# Minibinder design against a bacterial PatA-like N-terminal domain

A methionine on one of the target's helices lay in the middle of the binding site, where side chains from all three helices of the starting binder met it. The target was a bacterial PatA-like N-terminal domain-containing protein, possibly just one domain of it, and the binder was a 94-residue minibinder.

Target sequence: MGEVLNLGRVQFGDVVARALKERWTGVLTIESPEHTFTEYVEFKGGSIAGFSSAERKMLLGEILTAGGHISHDDLNNAIRQQKEKGGRIGDILVEMGLITRQRLEEVLALHQMSVLAQCLSAKDSELVFEPDVTLDSKH

Starting binder: SDDKFKKLPSFVEYLYQLIIFLAKEQGKASDDETLEKIKKFLDKLDEYEDFFKNFESFNDEEKKEAVKMIKQFKKVLEDKYEKVKKEIAKRKKK

That methionine, the target's M113, belonged to a largely nonpolar stretch with L110, L116, A117 and L120. The target's charged R103 and E106 lay toward one end, and a second helix (G13 to L20) and nearby strands (S47 to F51) completed the site.

Every structure and binding outcome described here was computed, and none was measured. Each step mutated the reference, meaning the best design up to that point, and was compared with it.

Step 1. A23G/M69Y changed the binder's A23, which lay against the target's G13, V16 and A17, and its M69, which rested on the target's L110, M113 and S114. The predicted consequence for complex formation was a gain, and this design became the reference. Y69 kept the methionine's partners and added the target's A117, while G23 only grazed the target. A broad aromatic ring plausibly covered this nonpolar stretch better, though the step could not separate the two mutations.

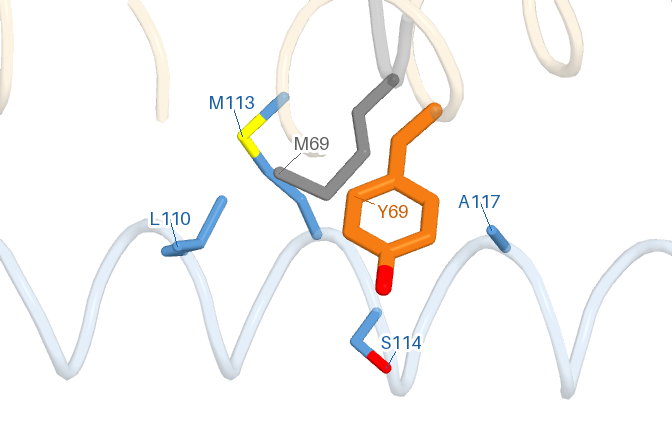
M69Y beside the target's L110, M113, S114 and A117, with the old side chain in gray, the new one in orange and target residues in blue. Throughout, dashed lines are the polar contacts of just the one model drawn; the text counts only contacts that most of the models share.

Step 2. L15V shortened a helix 1 leucine that touched the target's L116. The binder carrying it was predicted to match the reference, which was kept. V15 still reached the target's L116, suggesting that a smaller nonpolar side chain was enough for this contact.

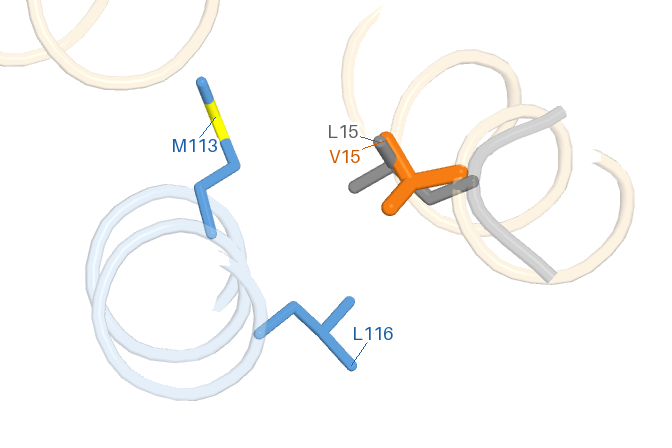
L15V with the target's M113 and L116.

Step 3. F55Y/F58N altered two phenylalanines in the binder's loop, both touching the target's E106, with F58 also on L110. Carrying the pair, the binder was expected to interact far more weakly than the reference, and both mutations were dropped. No reliable bound arrangement emerged. Replacing a ring with a small polar amide at 58 may have removed important packing, but the new hydroxyl at 55 could also have contributed.

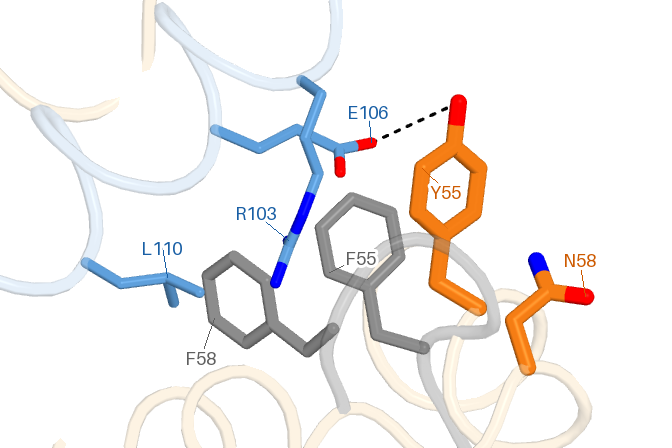
F55Y/F58N near the target's R103, E106 and L110.

Step 4. F11Y/Y16H exchanged two helix 1 rings, F11 on the target's M113 and Y16 on its I48. The pair made essentially no difference to predicted complex formation and was not kept. Y11 stayed on the target's M113, H16 lay against its F51, and the binder's K24 picked up the target's L20. Both replacements were still flat rings, which may explain the tolerance.

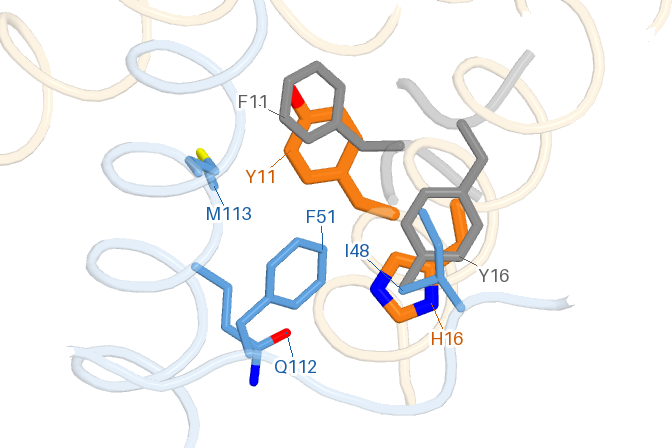
F11Y/Y16H with the target's I48, F51, Q112 and M113.

Step 5. F5P/L15I replaced the binder's F5, which had no persistent target contact in this reference, and L15, which touched the target's L116. This variant performed about as well as the reference in modelled binding, so the reference stood. P5 made no lasting contact either, and I15 retained the target's L116. As with valine, the exact shape of the aliphatic side chain at 15 seemed to matter little.

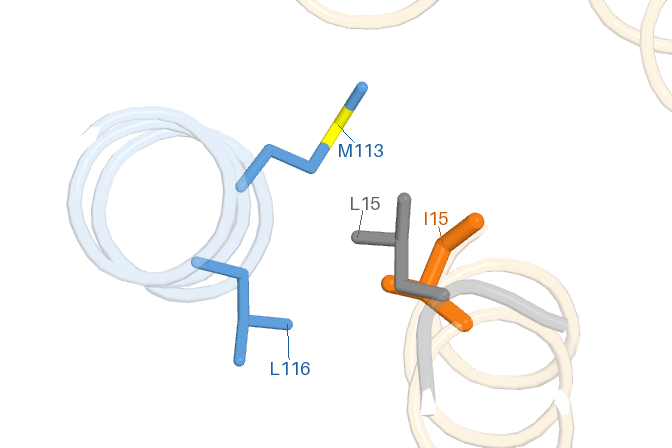
L15I beside the target's M113 and L116.

Step 6. F58V, on its own, replaced the loop ring that lay on the target's E106 and L110. The computed interaction was far weaker than that of the reference, and the mutation was discarded. V58 only brushed the target's R103 and L110. The binder's E62 lost its salt bridge to the target's R103 and hydrogen-bonded to the target's H69, while the binder's Y69 lost the target's L110. Being nonpolar was apparently insufficient at 58, where the ring's size seemed to support neighboring contacts too.

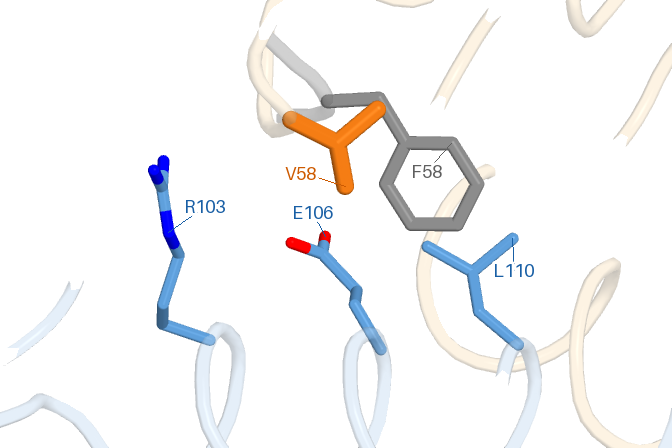
F58V with the target's R103, E106 and L110.

Step 7. F58R/E62Y changed the same ring together with the binder's E62, which touched the target's I63 and L110 and formed the salt bridge to R103. The predicted result was a large loss in complex formation, and neither mutation was retained. The binder could not be placed with confidence. Losing the ring was a likely cause, and exchanging a negative charge for a positive one near the target's R103 may have added to it.

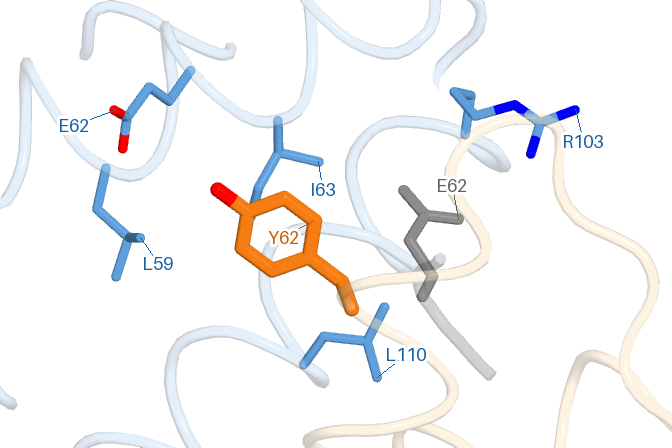
E62Y among the target's L59, E62, I63, R103 and L110.

Step 8. V12S/E62I replaced the binder's V12, which only skimmed the target's Q112, and again the glutamate paired with the target's R103. This binder was predicted to fall far short of the reference and was set aside. It too lacked a dependable bound model. Isoleucine, like tyrosine, could not form the salt bridge, but serine might also have weakened helix 1, so the loss could not be assigned to position 62 alone.

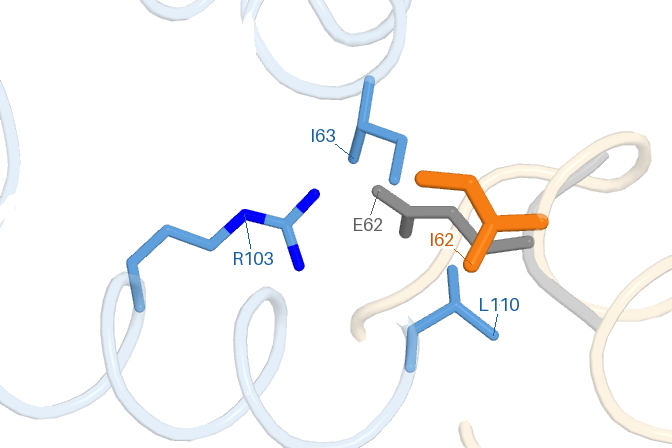
E62I, overlaid on the earlier design's pose, with the target's I63, R103 and L110.

Step 9. I20E put a carboxylate in place of a binder isoleucine that made only glancing contact with the target's V16 and L20. Carrying it, the binder formed a stronger predicted interaction and became the reference. E20 lay against the target's L20 and I48 and hydrogen-bonded to the I48 backbone. The binder's Y16 gained the target's A49 and G50, and its V12 gained A109. Glutamate probably suited this spot because its stem could pack while its tip accepted a hydrogen bond from the strand, which isoleucine could not do.

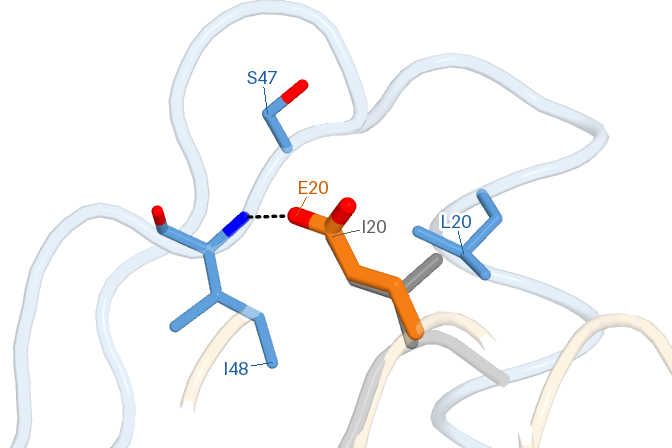
I20E with the target's L20, S47 and I48, the old binder overlaid on the new pose.

Step 10. Y69M restored the original methionine in place of the tyrosine spanning the target's L110, M113, S114 and A117. The computed effect on complex formation was a large loss, so Y69 stayed. M69 no longer reached the target's L110, and the binder's A66 and Y16 lost the target's M113 and G50, respectively. This single reversal showed that the tyrosine mattered in this background, probably by filling the space along the target helix more completely.

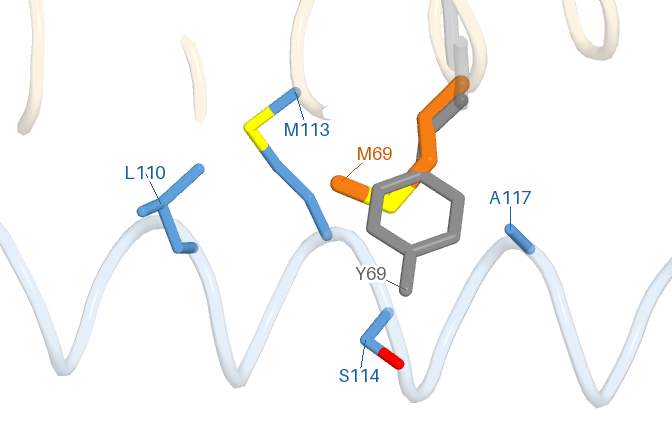
Y69M against the target's L110, M113, S114 and A117.

Step 11. F55I/S57K changed two binder loop residues that met the target's E106, F55 by packing and S57 through a hydrogen bond. The variant was expected to bind far less well than the reference and was not adopted. I55 had no sustained contact, and K57 touched the target's E106 without a hydrogen bond or salt bridge. An opposite charge nearby apparently did not make up for losing the ring and the short hydroxyl together.

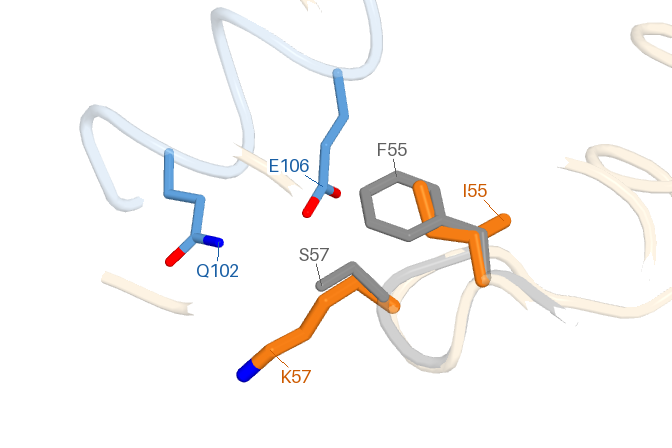
F55I/S57K near the target's Q102 and E106.

Step 12. I19A/G27L trimmed the binder's I19, which sat among the target's F12, V16, I48, L116 and L120, and enlarged G27, which had no regular contact. The modelled interaction was stronger than that of the reference, and both mutations were carried forward. A19 touched only the target's L116, while L27 reached its A17. The binder's Y16 gained the target's Q112, and its L22 gained L120. Less bulk at 19 may have let helix 1 settle differently, and leucine may have extended the packing and steadied the helix, but neither was tested alone.

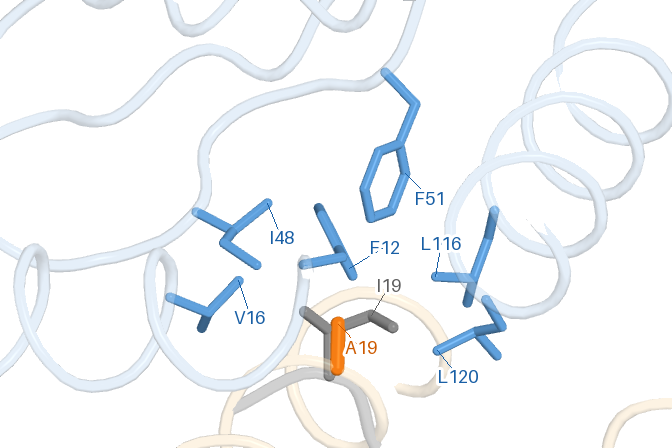
I19A amid the target's F12, V16, I48, F51, L116 and L120.

Step 13. Y16T/F73I removed two binder rings. Y16 covered the target's I48 to F51 and hydrogen-bonded to Q112, while F73 lay on the target's M113, L116, A117 and L120. The predicted consequence was a large loss in complex formation, and the reference was unchanged. T16 kept only the target's I48, and I73 no longer reached M113. The shorter, branched side chains probably left gaps that new contacts from the binder's Q72 and V76 could not offset, though each mutation's share was unresolved.

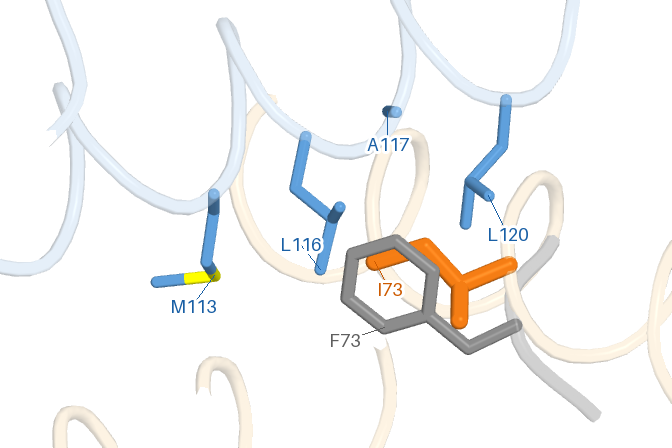
F73I with the target's M113, L116, A117 and L120.

Step 14. L8K/G23Q changed the binder's L8, which rested on the target's E106 and A109, and G23, which lightly touched its G13, V16 and A17. This design was computed to underperform the reference by a wide margin and was dropped. K8 lost steady contact. Q23 hydrogen-bonded to the backbone of the target's V16 and G46, but the binder's Y16 lost the target's Q112 and its E20 lost L20. The missing leucine, or a shift of helix 1 to accommodate glutamine, may have outweighed the new bonds.

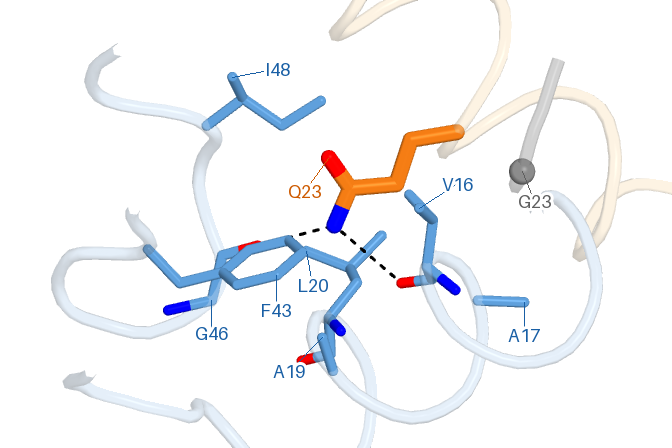
G23Q beside the target's V16, A17, L20, G46 and I48.

Step 15. K90E reversed a charge near the end of the binder's helix 3, where lysine had no stable target contact. The predicted interaction matched that of the reference, and K90 was kept. E90 also stayed clear of the target, which probably explained the indifference.

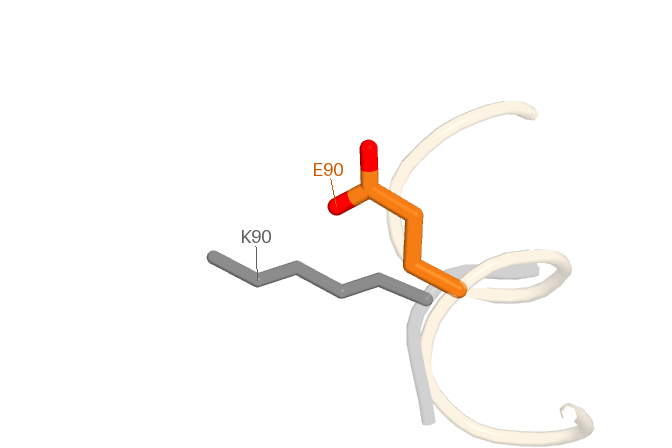
K90E, with no target residue close enough to be drawn.

Step 16. F58G/Y69I replaced the binder's F58, now on the target's E106, and Y69, on its L110, M113, S114 and A117. Predicted complex formation suffered a large loss, and both rings were retained. G58 scarcely reached the target's R103, I69 missed L110, and the binder's A66 lost the target's M113. This agreed with the single mutations at both positions, where giving up either ring had been costly.

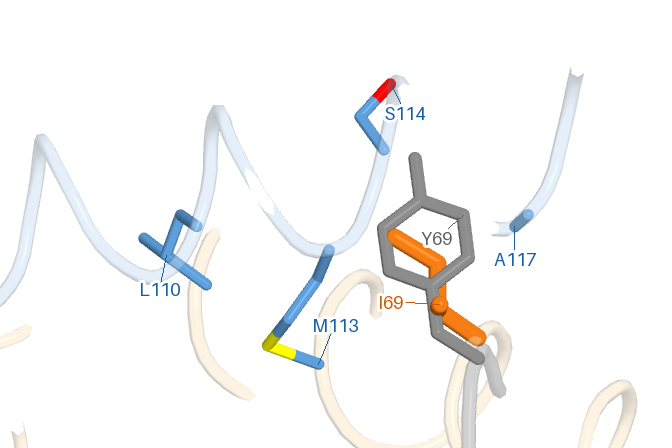
Y69I against the target's L110, M113, S114 and A117.

Step 17. Y16L/G23Y changed the binder's tyrosine on the target's strands and Q112, along with the glycine facing the target's G13, V16 and A17. The variant was predicted to bind less well than the reference and was not kept. L16 touched only the target's A49 and F51 and could not hydrogen-bond to Q112, while Y23 lay on the target's F12, G13, V16 and L120. The added packing at 23 either failed to repay the loss at 16 or was itself unfavorable.

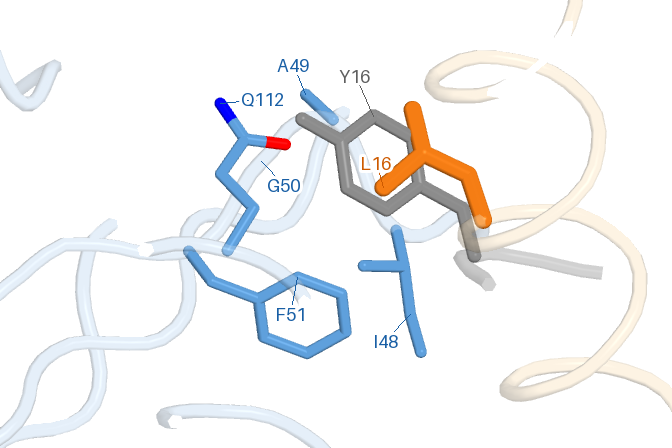
Y16L with the target's I48, A49, G50, F51 and Q112.

The best design overall came from step 12 and carried I19A/I20E/A23G/G27L/M69Y. It was predicted to bind far better than the starting binder, with a confidently modelled interface.

Final binder: SDDKFKKLPSFVEYLYQLAEFLGKEQLKASDDETLEKIKKFLDKLDEYEDFFKNFESFNDEEKKEAVKYIKQFKKVLEDKYEKVKKEIAKRKKK

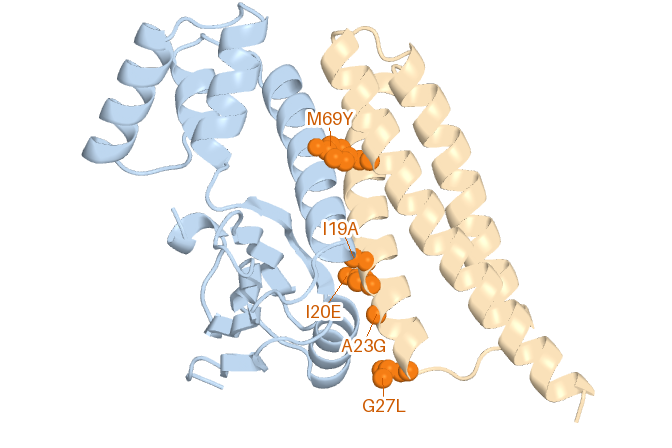
The final complex, with the target in pale blue, the binder in pale orange and side chains that differ from the start as orange spheres.

## What the predictions favored

The clearest preferences came from single mutations in the binder. The predictions favored tyrosine at 69 across the target's L110 to A117, phenylalanine at 58 beside its E106, and glutamate at 20 to hydrogen-bond with its I48 backbone.

Evidence from paired mutations was less certain. It favored keeping the binder's F73 on the nonpolar stretch, a ring with a polar group at 16 over the strands, E62 opposite the target's R103, F55 and S57 at its E106, and L8 at its A109. Small residues at binder positions 19 and 23, together with leucine at 27, suited the surface around the target's V16 and A17. Binder position 15 accepted leucine, valine or isoleucine, and the changes tried at 5, 11 and 90 were tolerated.

The predictions argued against replacing interface rings with nonaromatic side chains, giving up the salt bridge, or relying on lysine merely because the target's E106 was nearby. Larger side chains at binder position 23 added contacts, but appeared only in designs expected to bind less well.